The starting design is a 93-residue helical minibinder that lays its third helix against the target, a 2-amino-4-hydroxy-6-hydroxymethyldihydropteridine pyrophosphokinase from an unclassified Candidatus Omnitrophota bacterium. Every structure and outcome here reflects a model's view of the interface, not a laboratory measurement.

Target sequence: MVEVFVGIGSNLGNRRENIKKAIGYLEEDSRIVIEKISSVIETEPLGGPPQGKYLNGVIKIKTDYSPKELLGVLQRIEKRMGRKREVRFGPRVIDLDILLYGEEIIDDPELKIPHPRMFEREFVLGPLFELEPGIEKVLKKITEKLRR

Starting binder: MSRRKLRRTLQDLANGEFERFVEIYEEYKEEFDGEEAEEEREEYEEAEEILEELKKALEKLKELDDEKDEEKVDLYLAMIELMFAMFEYYILR

Co-folded model of the target and the binder:
């Protein structure tokens, strides 16, 4: 099984209940083991139209899903929780993003790991450190791979 | 390493490398003139996002209290180095 860090966020409706519900769906999946859940923090939305503030956190999981399989699982949860309204860059009931998948680097059109917007989110670093105090070692290994 | 030494070292690294990447980005931006493919347009947008977040991360690093949590400083350094490596990998390659 691979250690994966998943970003979770909500800025529509009852944000805390939305996060709780999404975690519940993850727990229902027998191929996902939730190891730790960070505290959540309130953040400003990144770009797009004016909208409410986010609640954001990070979830540490273990899984035997491949990166693309896991992306599909997360997208299905987002659809189950979302309304039928499809507003680009608008407020979201729930966002689930793969931040890190072990030490892997993936650069596909539909999936990039480490997540490019990981850099846009100062609020990711705090929760990430909370979950894994030694995470800097993983980041250093990924950096080494990128520079080979 | 003392806390003051560590903080100064981090600030020197951040300032030097950030200025280098700003120069590279401006040169890269100058080569774009609107006849470029949409793919290169997307790369410019990604470069701007990474550079902006790198600036924010460097500012945040200046706010850290190295007396309380040496591990947190190590984390920010590792993150900043990863940001530089990703910029080189995705934008400059």

Along binder helix 3, L75, M79, L82 and M83 cover a hydrophobic patch formed by target F119, L125, F129, L139 and I142, while binder A85 and Y89 meet target L146. Helix 2 runs alongside, near target E120. Each variant is made from the current lead, initially this design. Below, residues numbered above 100 are the target's, and all others are the binder's.

## Variant 1

What happens when E49L, K60L and E88A remove three charges?

Prediction: The modelled interaction is essentially unchanged, so the starting design stays. E49 sits near the like-charged target E120, whereas L49 rests against target R117. The other edits give up glancing contacts with target E122 and R147. Any relief from repulsion brings no net benefit.

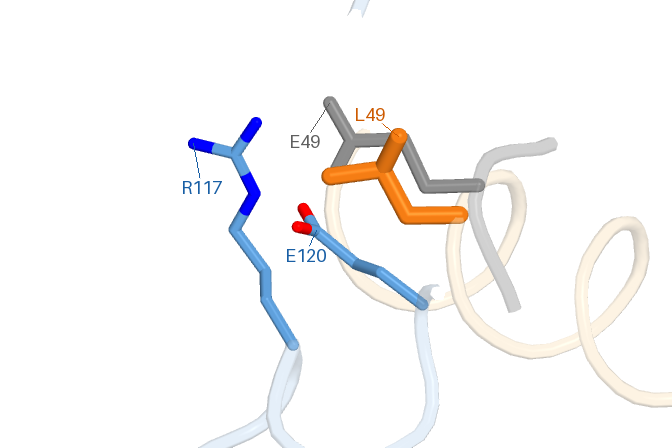
E49L near target R117 and E120, with the old side chain gray, the new one orange and target residues blue. Only one of the repeated predictions is pictured each time, with dashes for its possible hydrogen bonds; the text goes by what most predictions agree on, which may be fewer bonds.

## Variant 2

How does helix 3 respond to Y76W, L82V, A85E and E88D?

Prediction: This variant is less likely to bind, by the model, and is dropped. Its placement is uncertain, leaving only the old contacts as clues. Valine may underfill the hydrophobic pocket that holds L82, and glutamate may crowd the spot where A85 meets target T143, L146 and R147.

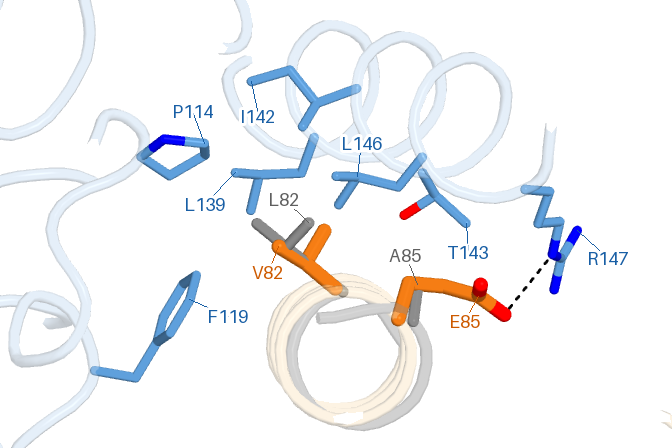
L82V and A85E with target F119, L139, I142, T143, L146 and R147.

## Variant 3

What comes of combining E53Q, A78L, L82F and M83Q?

Prediction: The set is expected to diminish binding and is not kept. Q53 hydrogen-bonds to the backbone of target E120, L78 keeps alanine's neighbors, and F82 extends to target P114 and M118. Elsewhere, binder E71 and Y76 lose their hold on target F129 and L125. The helix may shift, but no single edit can be blamed.

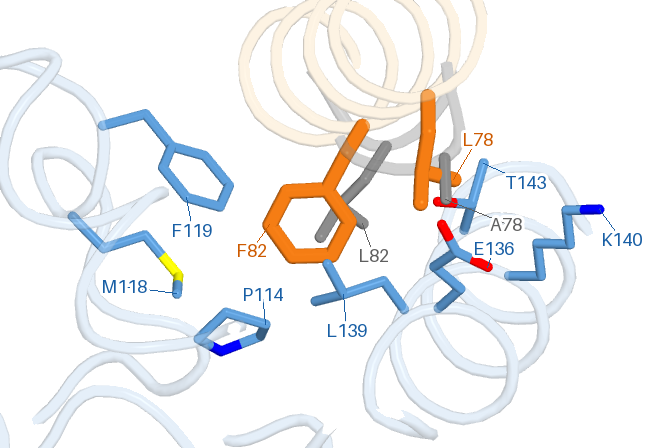
L82F and A78L among target P114, M118, F119, E136, L139 and K140.

## Variant 4

Where do L6K, K72M, M79V and M83Q leave the design?

Prediction: It is level with the current lead by the score, and the lead stays. M72 picks up target F129, and V79 retains methionine's contacts with target F119 and L125. However, Q83 only grazes F119, and K6 in helix 1 brings a positive charge near target K140. Small gains and losses may cancel.

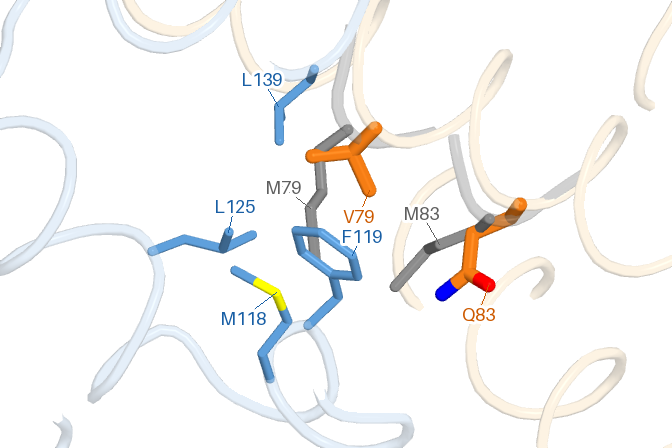
M79V and M83Q beside target M118, F119, L125 and L139.

## Variant 5

Do D69T, F84A and E88Y, all in helix 3, make a difference?

Prediction: The modelled interaction gets weaker, and the edits are discarded. F84 and E88 only brush target R147, and none of the new residues makes a lasting target contact. These small changes do not readily explain the decline.

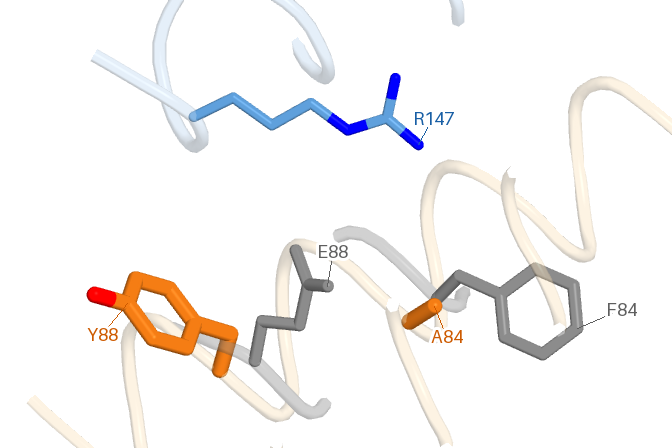
F84A and E88Y near target R147.

## Variant 6

What is the effect of I50L, K72W and Y89I?

Prediction: Binding becomes far less likely, by the model, so the lead stands. The variant has no reliable pose. Of the replaced residues, only Y89 steadily touches the target, at L146. A shorter, branched isoleucine may fail to replace its ring, though the other edits could also disturb the binder's own packing.

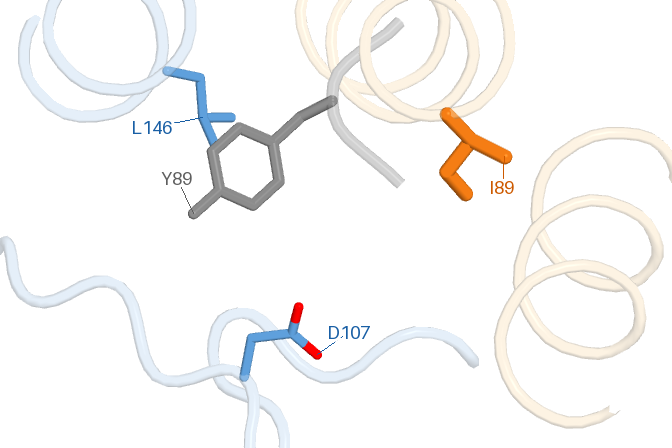
Y89I near target D107 and L146, with the variant laid onto the earlier design's pose.

## Variant 7

How do K72M, L75K and Y89F fare together?

Prediction: They leave predicted binding about where it was and are not adopted. M72 again meets target F129. K75 gives up leucine's contacts with target L125 and E136 but hydrogen-bonds to the F129 backbone. F89 keeps target L146 and adds I105 and D107, suggesting that a ring can serve here without a hydroxyl.

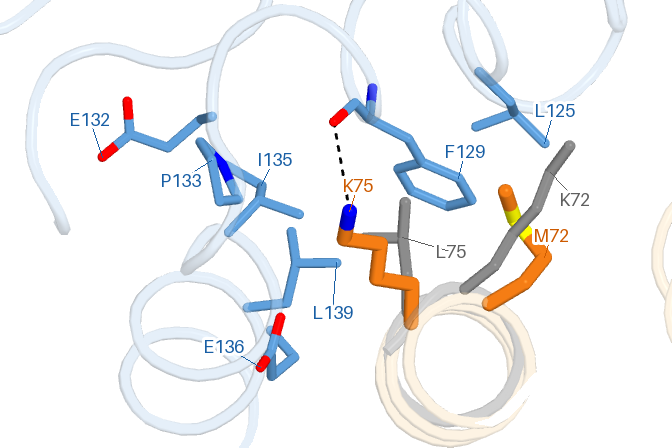
L75K and K72M with target L125, F129, P133, I135 and E136.

## Variant 8

What if E49K and A85R add positive charge?

Prediction: The result is inferior by the score and is set aside. The model cannot place it with confidence. Lysine should ease the repulsion between E49 and target E120, but target R117 is also nearby. R85 puts a long, positive side chain where alanine fits against target R147, so both bulk and charge may count against it.

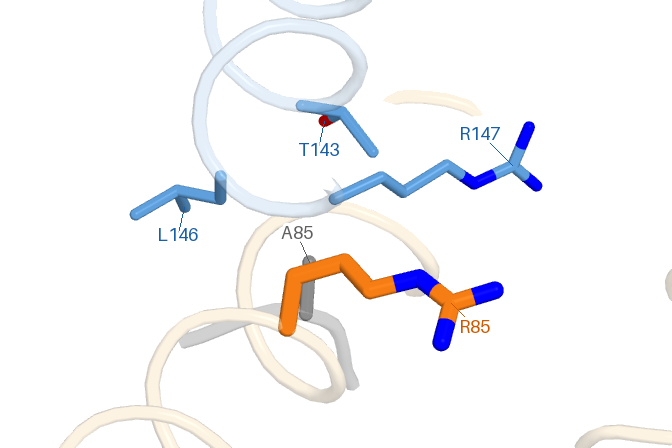
A85R beside target T143, L146 and R147.

## Variant 9

What follows from R4Q, E53D, E81D and M86Q?

Prediction: Together they are predicted to boost binding, and this variant becomes the current lead. D53 stays against target E120 and adds a salt bridge to R117. Where E81 only skims the target, D81 forms a salt bridge and a backbone hydrogen bond with R147. Q86 trades methionine's packing on target P114 for a hydrogen bond to its backbone, while Q4 makes no steady contact. The shorter acids may position their charges better for the two arginines.

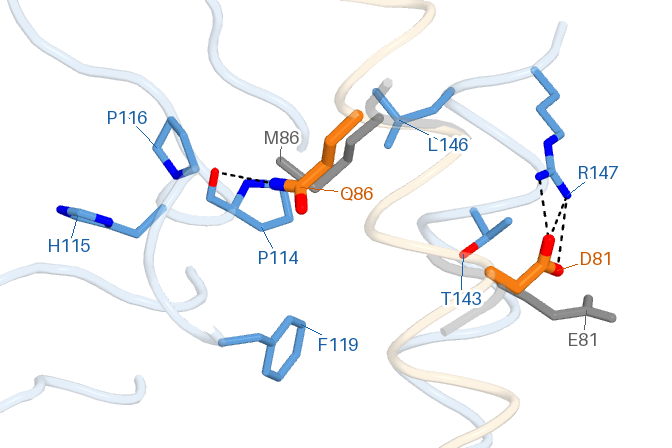
M86Q and E81D with target P114, H115, T143 and R147.

## Variant 10

How does the new lead take L82Q, E88R and Y90F?

Prediction: The modelled interaction gets much weaker, and the variant is rejected. No dependable pose emerges. Q82 would put a polar amide among target F119, L139 and I142, probably at a high cost. E88R also reverses a charge that pairs with target R147 in the lead, and Y90F removes a hydroxyl near target D107 and K112.

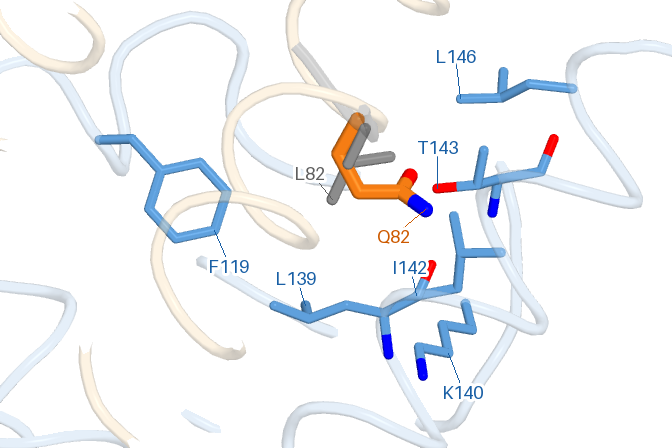
L82Q among target F119, L139, I142 and T143, with the variant overlaid on the earlier design's pose.

## Variant 11

What do the hydrophobic edits M79V, L82F and Y89F bring?

Prediction: The variant is about as likely to bind as the lead, by the model, and does not replace it. V79 and F89 preserve their predecessors' contacts. F82 adds target P114 and M118 while leaving T143, and binder L75 loses target E136. The pocket appears to have room for a ring, though this combination gains nothing overall.

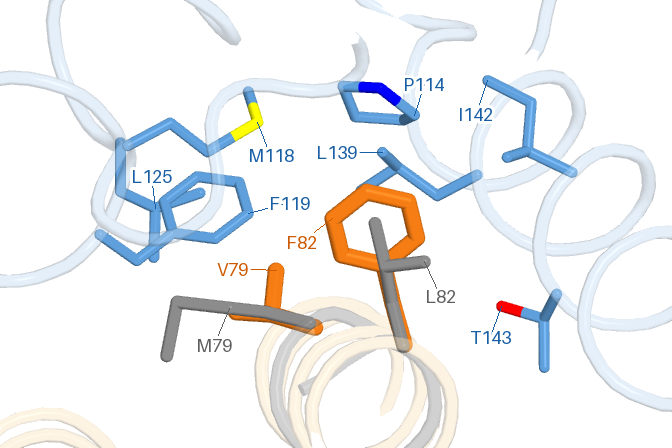
L82F and M79V against target P114, M118, F119, L125 and I142.

## Variant 12

What happens with D53K, A78W and M83W?

Prediction: This variant is far inferior by the score, so the lead holds. Its pose is unresolved. K53 would replace the salt bridge to target R117 with repulsion. The tryptophans may also be too large for the spaces where A78 meets target E136 and K140, and M83 meets F119.

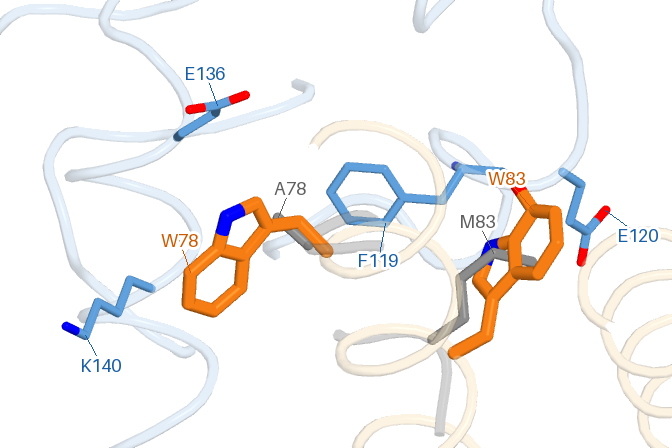
A78W and M83W near target F119, E120, E136 and K140.

## Variant 13

How does helix 2 respond to E42Q and E46I?

Prediction: The modelled interaction gets stronger, and both edits pass into the current lead. The old glutamates make little contact with the target. Q42 now hydrogen-bonds to the backbone of target P109 and touches K112, while I46 lies against target K112 and P116. Binder Y89 also gains a hydrogen bond to target D107. The neutral side chains seem to let helix 2 engage more of the surface.

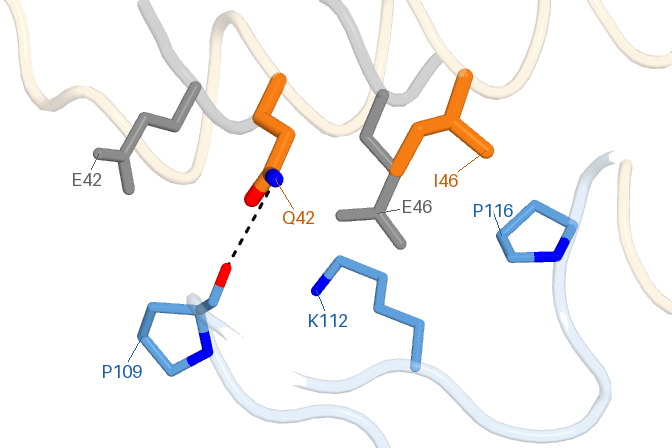
E42Q and E46I with target P109, K112 and P116, the old binder laid onto the new pose.

## Variant 14

Where do A78Y, M79W and M83V take the design?

Prediction: They are predicted to diminish binding sharply and are left behind. Y78 meets target E136 and K140, W79 extends beyond methionine's contacts to L128 and L139, and V83 keeps F119. Yet binder Q42 loses its hydrogen bond to target P109, and I46 leaves K112. The large rings may tilt the binder at the expense of helix 2.

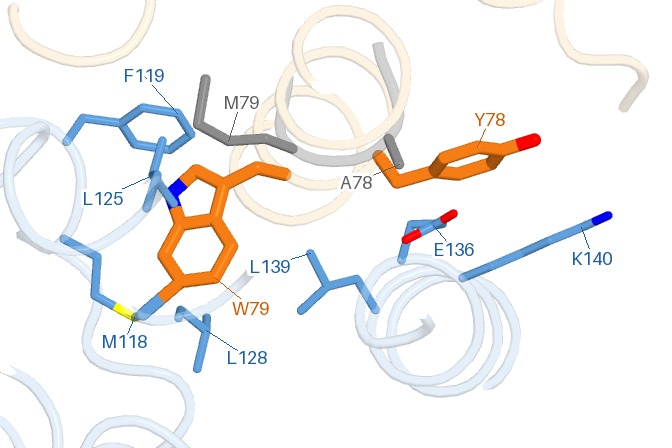
M79W and A78Y among target F119, L125, L128, E136, L139 and K140.

## Variant 15

What do two isoleucines, E49I and L82I, do?

Prediction: By the model, this variant is much less likely to bind, and the lead is unchanged. I49 still touches target R117 but cannot form the salt bridge that E49 makes in this lead. D53 loses its bridge too, and Q86 its hydrogen bond to target P114. I82 keeps leucine's partners and adds target T143 and L146. The lost charge pairing may matter most, since E49L was tolerated before that bridge existed, but isoleucine's branching at 82 could also contribute.

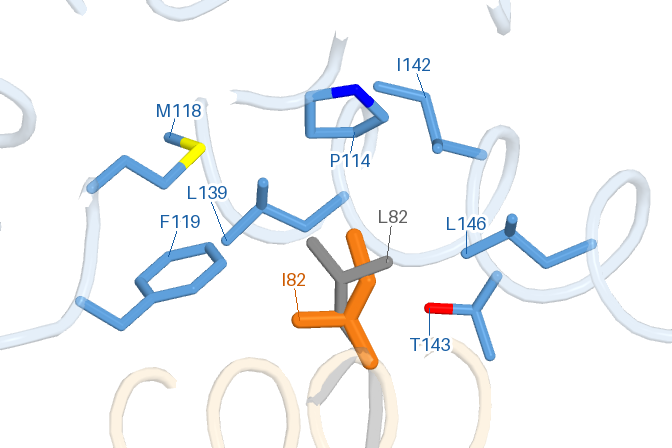
L82I with target F119, L139, I142, T143 and L146.

## Variant 16

What results from A47I, A78L and L82F?

Prediction: The variant is superior by the score and becomes the current lead. L78 rests on target E136 and K140, where alanine only grazes E136. F82 keeps target F119, L139 and I142 and adds P114 and M118. I47 has no steady target contact, but binder E52 gains a salt bridge to target R117. Fuller packing plausibly helps, although the same L78 and F82 appear in the inferior variant 3, so any benefit seems to depend on the surrounding sequence.

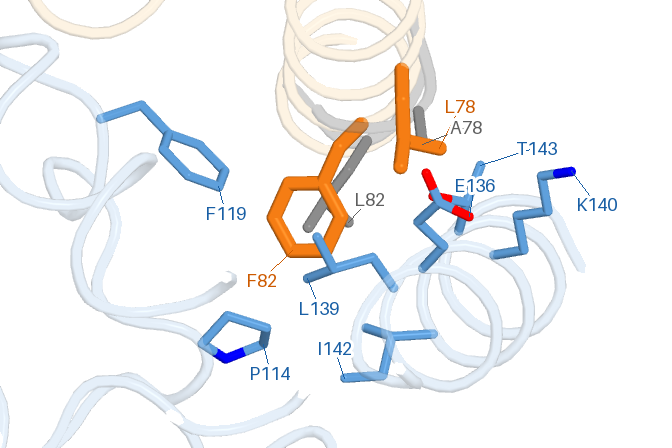
L82F and A78L beside target P114, F119, E136, L139, K140 and I142.

## The resulting design

Variant 16 is the best overall, far superior to the start by the score, with a confidently predicted interface. It carries R4Q, E42Q, E46I, A47I, E53D, A78L, E81D, L82F and M86Q.

Final binder: MSRQKLRRTLQDLANGEFERFVEIYEEYKEEFDGEEAEEERQEYEIIEEILEDLKKALEKLKELDDEKDEEKVDLYLLMIDFMFAQFEYYILR

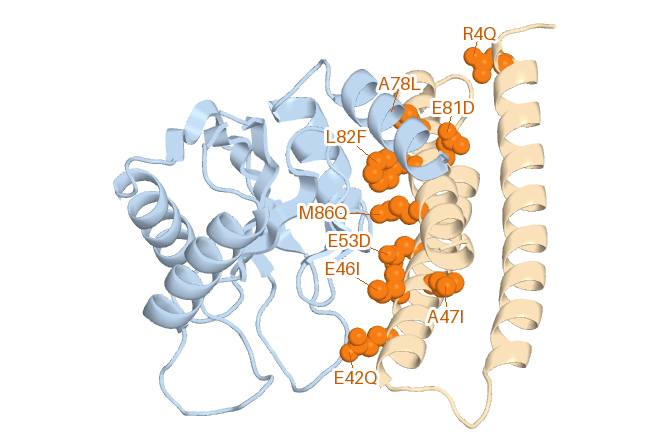
The whole final complex, with the target pale blue, the binder pale orange and side chains that differ from the start as orange spheres.

## What this target wants

The predictions favor a hydrophobic face on binder helix 3. Position 82 suits leucine or phenylalanine against target F119, L139 and I142. Around it sit L75, alanine or leucine at 78, methionine or valine at 79, and M83. Farther along, the preferences are a small alanine at 85 and an aromatic ring at 89, against target I105, D107 and L146.

At the rim, they favor acids facing the target's arginines: binder E49, E52 and D53 for R117, and D81 and E88 for R147. Neutral Q42 and I46 suit the part of helix 2 near target K112.

The predictions discourage polar or beta-branched residues at 82, large aromatics at 78, 79 or 83, long charged side chains at 85, losing the ring at 89, and removing or reversing acids already paired with an arginine. Because every variant combines edits, these preferences are inferences from patterns, not isolated effects.